The target is a helix-turn-helix domain protein from Planctomycetota.

Target sequence: MDSLTPLEMETLADLVAERVADRMANRRRLLTRQELTEVINVAVPTLDKRLRDDPAFPRIRFGRKVLFDPHAVIAHLAKQSAATEQCDYCETEPVVHRFKTERGIVKTCDECWRFAGQSSDTPDRR

Starting binder: SRLRKMREMLRVVEEAFRGRKALSEKELRRFRDLFIQAFGLGTRGNIADLRVLRQFLKRGQLERAFRFAKKVVRYHLNQ

Backbone model:
Amino acid sequence: MDSLTPLEMETLADLVAERVADRMANRRRLLTRQELTEVINVAVPTLDKRLRDDPAFPRIRFGRKVLFDPHAVIAHLAKQSAATEQCDYCETEPVVHRFKTERGIVKTCDECWRFAGQSSDTPDRR
Amino acid sequence: SRLRKMREMLRVVEEAFRGRKALSEKELRRFRDLFIQAFGLGTRGNIADLRVLRQFLKRGQLERAFRFAKKVVRYHLNQ
């Protein structure tokens, strides 16, 4: 378990900062509701029903308008249709637990369940 | 409170990196800034998220830690 070198750590921090900035600047074209239906090949009423029923469906409020990042939408839909859901924290292990947070219901593997302090046998949470 | 727990977690992370002598003070400041941006002061419900992040960092799982921090920032940007 080797630590990252200073160069590796700085590179990772810059990558995270760059991706945050890209999100804020919307470097990829955002779509309107109608444009999104054409990309994912669904009818507008079908999308509208999904938007009502799924509060976690990725959307960006911009004034009175709602816009969509198609990559986020496709990733979200693929995650929902997977036969085995992956842990919300590590994203590499199957879901075996669920619990409520302020961000909504979190689905986790057993290890991340313990890391989150949800197990009764979890040691010191410091 | 949440603020106290976040400060304790930052202290643990800083001590772990200083103990390994893996990061300069400049690099530690950049990591703190990303951590604060990722988890936002005053956000209720972050205790579970912070505990998981602490475990990723403690175990050296930095890819998981940064990916999760980015996910939390994305969540707050989309509110």

All structures and outcomes described here are computed, and none has been measured.

The first mutant carries R44K and ranks about level with the starting binder, which remains the template, the design each new mutant is built from and compared with. R44, in binder helix 3, only grazes target E102, and lysine makes no lasting contact as the pose shifts. The swap keeps the positive charge and gives up little.

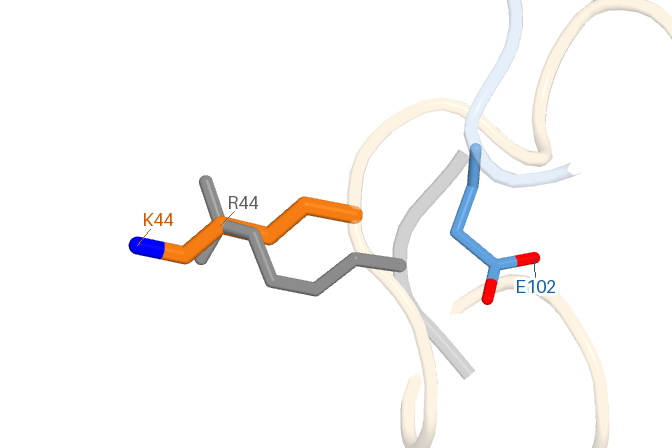
R44K near target E102, with the old side chain in gray, the new one in orange and target residues in blue. In every panel, a dashed line is a polar contact in that particular model; only those that persist from model to model count as bonds in the text.

E27D/F56H is strongly disfavored by the calculation. Binder position 27, in helix 2, has no stable contact in the template, whereas F56 in helix 3 lies against target Y89, C90, C112 and F115. The mutant has no reliable pose. A smaller, more polar ring probably suits that hydrophobic patch poorly, though the two swaps are not separated here.

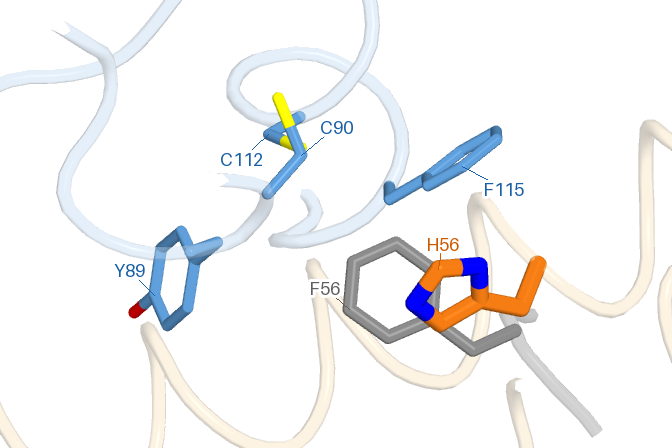
F56H, overlaid on the template's pose, with target Y89, C90, C112 and F115.

D49F ranks far worse. In binder helix 3, D49 hydrogen-bonds to target Y89 and forms a salt bridge with target R103. Phenylalanine can do neither, and the model cannot place the mutant with confidence. Lost polar pairing and added bulk are both plausible causes.

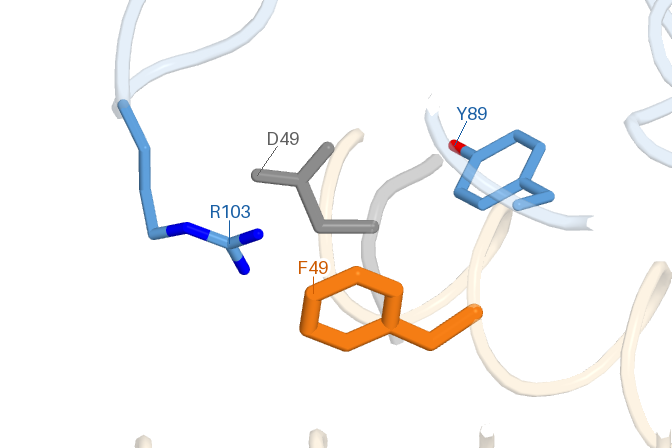
D49F with target Y89 and R103.

With L34F/Q37I, the ranking is essentially unchanged and the template stays. The pose moves, but neither of these helix 2 positions holds a contact with the target before or after, so the added hydrophobic surface appears to go unused.

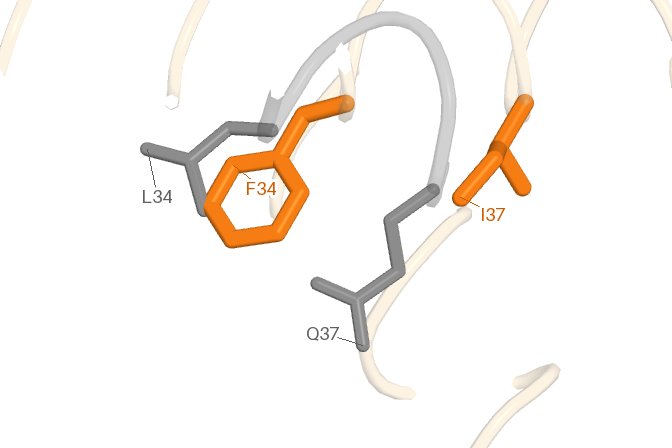
L34F/Q37I, with the old binder overlaid on the new pose and no target residue close enough to draw.

F56V underperforms badly in silico, and no dependable pose emerges. This swap is made alone, so replacing the binder's F56 is enough to cause the drop. Valine is hydrophobic but short and branched, which suggests that spanning target Y89, C90, C112 and F115 also takes the reach and flat face of a phenyl ring.

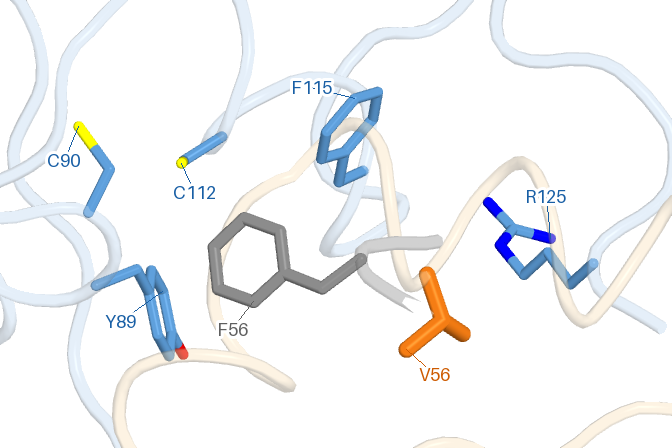
F56V, overlaid on the template's pose, with target Y89, C90, C112, F115 and R125.

The A48G mutant is less likely to bind, by the model. The methyl group of binder A48 rests on target F99. Glycine loses that contact and, in a shifted pose, only brushes target Y89 and A116. Its flexibility may also weaken helix 3.

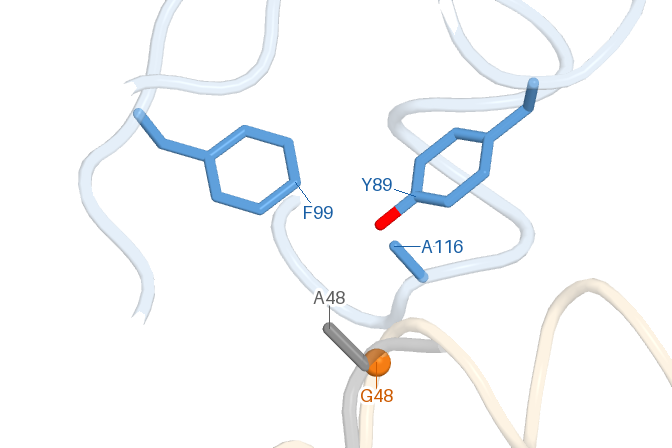
A48G with target Y89, F99 and A116.

E27M/F68L ranks better and becomes the template. Binder position 27 still has no steady partner, while in helix 4 leucine takes over phenylalanine's packing against target Y89. The pose adjusts, and binder Y75 now lies against target E102 and hydrogen-bonds to its backbone. The smaller leucine may let helix 4 settle differently, but neither swap is tested alone.

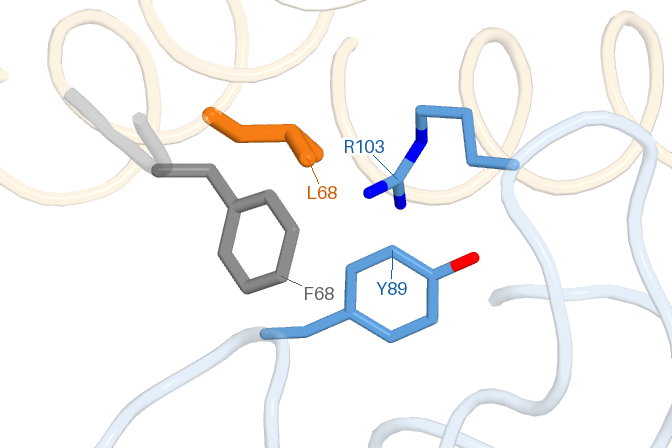
F68L with target Y89 and R103.

The calculation heavily disfavors L10D/R51N/F56I/L77I, which yields no trustworthy pose. In the template, binder R51 packs against target A116, L77 touches target M9, and L10 has no regular target contact. The loss of F56 fits the earlier results with histidine and valine, although the other swaps could contribute, including the new charge in binder helix 1.

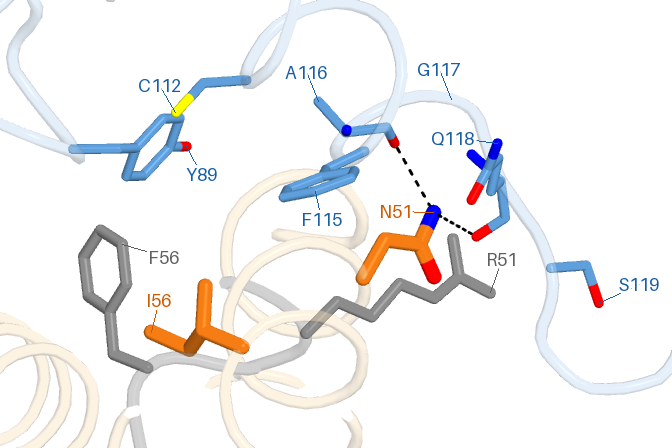
R51N and F56I with nearby target residues including Y89, C112, F115 and A116.

V52A is computed to be unfavorable. Binder V52, in helix 3, sits among target Y89, F115 and A116. Alanine keeps these neighbors in a shifted pose and even adds a backbone-to-backbone hydrogen bond with F115. The smaller side chain presumably fills the space less well, and the new bond does not make up for it.

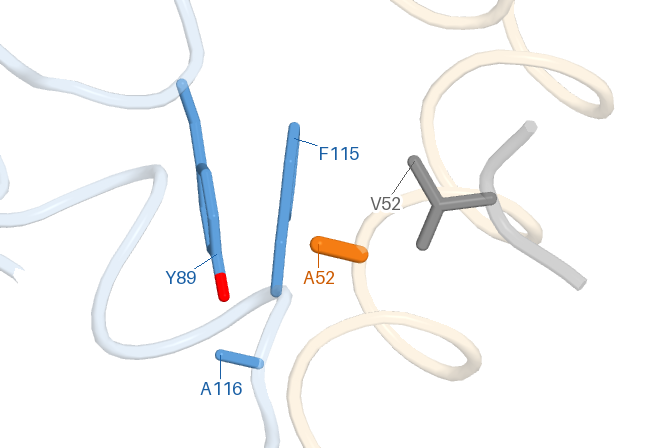
V52A, with the old binder overlaid on the new pose, beside target Y89, F115 and A116.

Q55F/R59V falls far below the template in the ranking. Both original helix 3 side chains lean on target F115. The new phenylalanine still does, but valine no longer reaches it, and as the pose moves, binder F56 loses target C112 and F115. The pair seems to unseat F56, though either swap could be responsible.

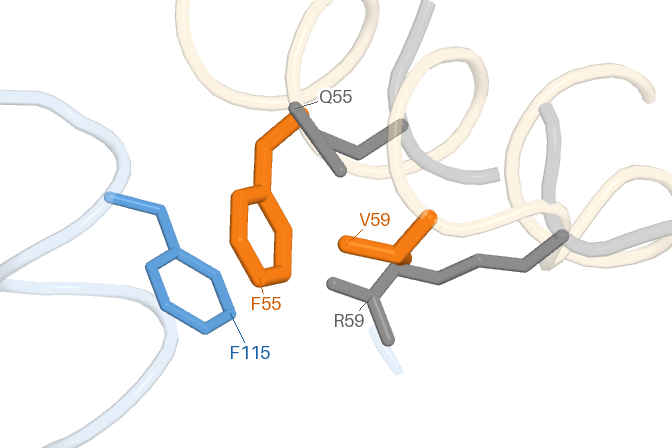
Q55F/R59V, with the old binder overlaid on the new pose, beside target F115.

M6Q/R51M/R74N/Y75D underperforms in silico. Binder positions 6 and 74 make no steady target contact in either form, and M51 preserves the packing on target A116. In helix 4, however, aspartate loses Y75's packing on target E102 and R103 and its hydrogen bond to the E102 backbone, and the binder adopts a different pose. A short acid may be unwelcome near E102, but its effect cannot be separated from the other swaps.

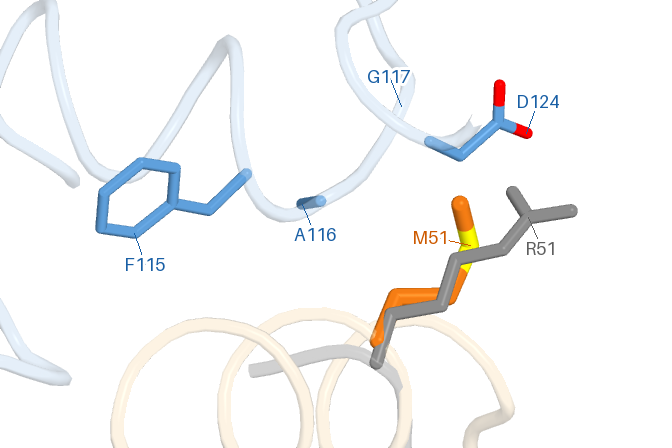
R51M with target F115, A116, G117 and D124.

R64K is favored by the calculation and is carried forward. In binder helix 4, lysine keeps arginine's packing on target C90 but drops the hydrogen bond to target T92. As the pose shifts, binder T43 packs against target E102, and binder R44 hydrogen-bonds to the backbone of target K100 and, through its own backbone, to E102. Meanwhile binder D49 loses its bond to target Y89, and binder Y75 lets go of E102. The benefit may therefore arise away from the swap, in a closer fit at the start of helix 3.

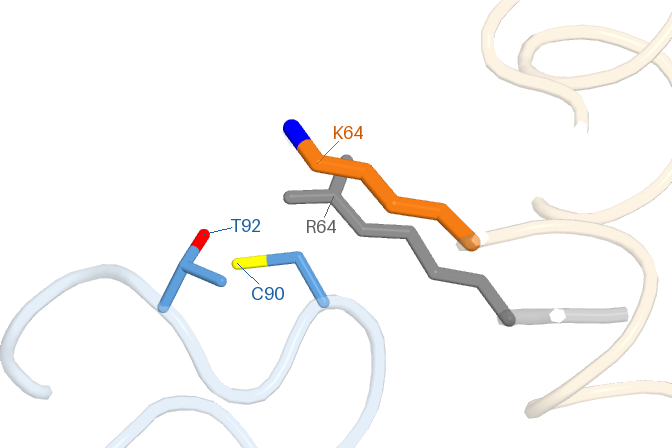
R64K with target C90 and T92.

T43N/R44F/G45N/A48G is much less likely to bind, by the model. The binder's hydrogen bonds from positions 43, 44 and 45 to target K100, E102 and Q118 disappear, as does the packing of A48 on target F99. Both asparagines merely skim E102, and F44 finds no partner. The shifted pose gains contacts elsewhere, including a salt bridge from binder R59 to target E111, but they evidently do not compensate. A48G was unfavorable alone and may explain part of the drop.

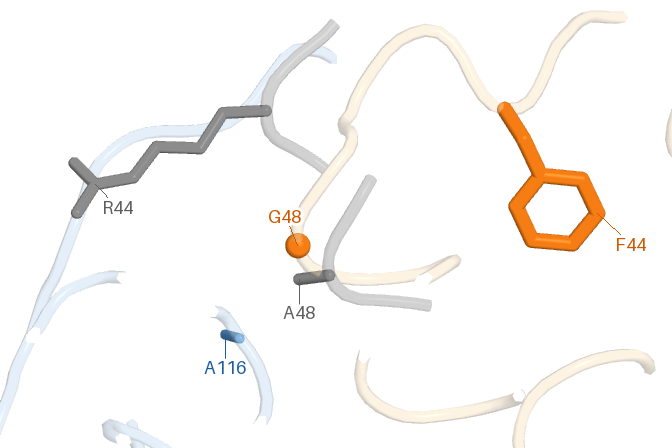
R44F and A48G, with the old binder overlaid on the new pose, near target A116.

L3K/A22P/R32S/G45R outperforms the template in silico and replaces it. Binder positions 3, 22 and 32 have no stable target contact before or after. R45 retains glycine's backbone hydrogen bond to target E102 and adds packing against target T101, R103 and V106, despite the nearby positive charge of R103. Binder D49 regains its bond to target Y89, while binder N46 loses one to R103. The long arginine side chain is the likeliest source of the gain, though it is not tested alone.

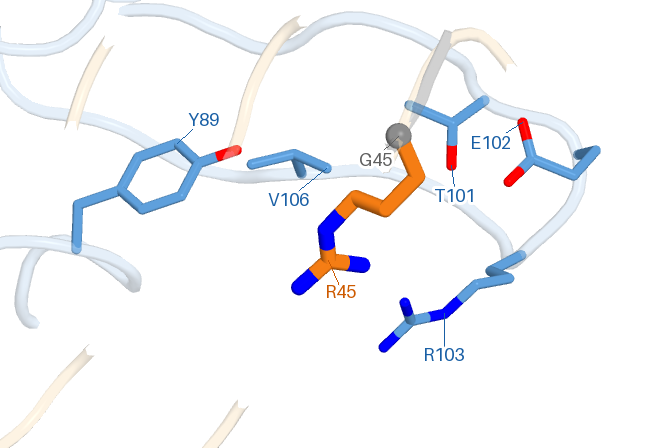
G45R with target Y89, T101, E102, R103 and V106.

For R51K/R67M the calculation shows no real preference, so the template is kept. Binder K51 packs on target A116 as arginine did. In helix 4, methionine gives up R67's salt bridge with target E91 and its hydrogen bond to the target C90 backbone. Those polar contacts seem dispensable, perhaps because binder K71 also pairs with E91 in the template.

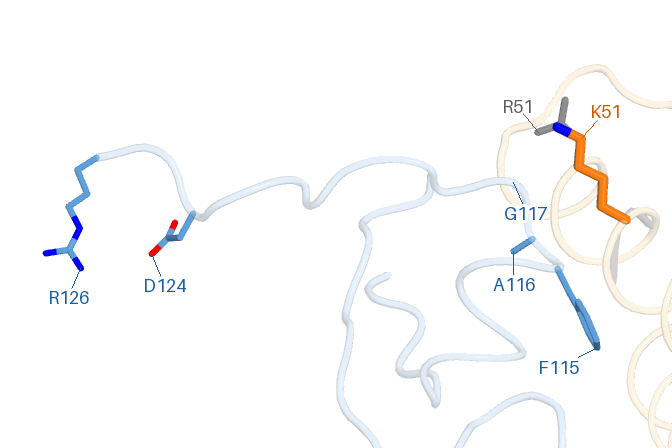
R51K with target F115, A116, G117, D124 and R126.

R44Y/Q61A is computed to be highly unfavorable. Binder Q61, in a loop, only brushes target E111 and F115, so alanine gives up little there. Tyrosine loses all of binder R44's contacts with target K100, T101 and E102, and in the shifted pose binder T43 loses E102 and binder R45 loses T101. Position 44 is the likelier cause. Lysine was tolerated there, but it is long and flexible and was tried before this site was closely engaged.

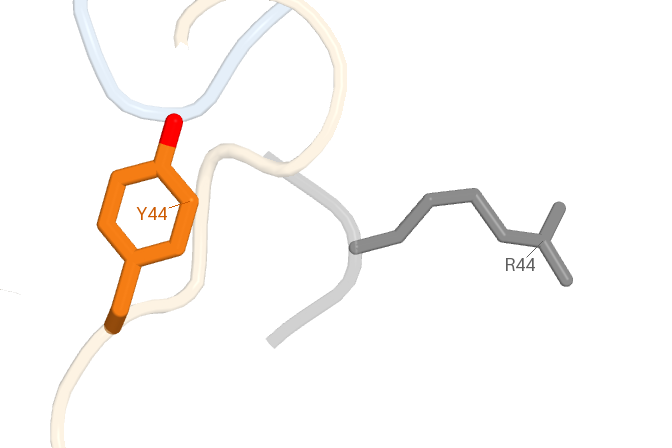
R44Y, with the old binder overlaid on the new pose and no target residue close enough to draw.

T43F ranks much worse. Binder T43, in the loop before helix 3, packs against and hydrogen-bonds to target E102, while phenylalanine makes no lasting contact. The pose shifts and binder R44 loses its bonds to target K100 and E102, although binder R45 and Y75 pick up contacts with E102. Threonine's compact shape and hydroxyl probably help position the neighboring residues.

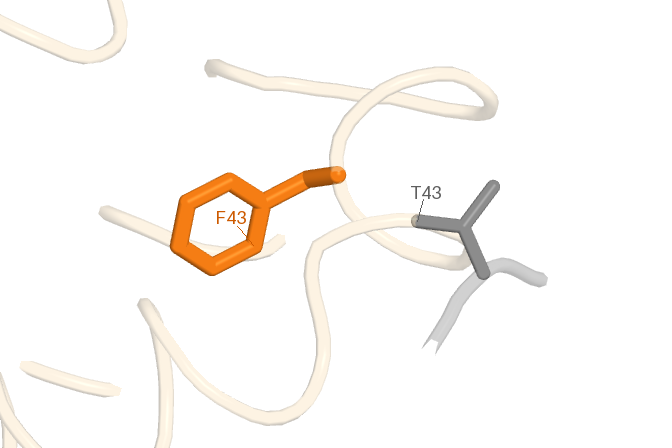
T43F, with the old binder overlaid on the new pose and no target residue close enough to draw.

The best design overall carries L3K/A22P/E27M/R32S/G45R/R64K/F68L. It ranks far better than the starting binder, and its interface is predicted with confidence.

Final binder: SRKRKMREMLRVVEEAFRGRKPLSEKMLRRFSDLFIQAFGLGTRRNIADLRVLRQFLKRGQLEKAFRLAKKVVRYHLNQ

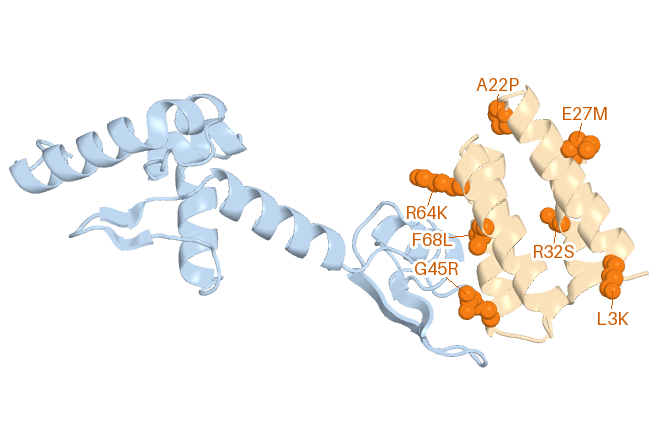
The whole final complex, with the target in pale blue, the binder in pale orange and side chains that differ from the start as orange spheres.

The predictions favor a binder whose helix 3 covers the hydrophobic surface formed by target Y89, C90, F99, C112, F115 and A116. They favor phenylalanine at binder position 56, since every mutant with histidine, valine or isoleucine there loses its pose. Valine is preferred to alanine at 52, and alanine to glycine at 48. Binder Q55 and R59 flank target F115 and are best kept, while position 49 prefers aspartate, which can hydrogen-bond to target Y89, to phenylalanine.

Along target residues K100 to R103, the model favors a small hydrogen-bonding threonine at binder position 43 and arginines at 44 and 45, which combine long side chains with backbone hydrogen bonds. In binder helix 4, the favored arrangement has lysine at 64 against target C90, leucine at 68 against target Y89, lysine at 71 paired with target E91, and tyrosine at 75 against target R103. The preferences at 44, 45, 55, 59, 68 and 75 rest on combined swaps, and position 71 is never varied. Binder positions 34, 37, 51 and 67 appear more tolerant.

The predictions argue against shrinking the hydrophobic side chains at binder positions 48, 52 and 56, and against placing aromatic rings at 43, 44 or 49, where the target offers polar partners.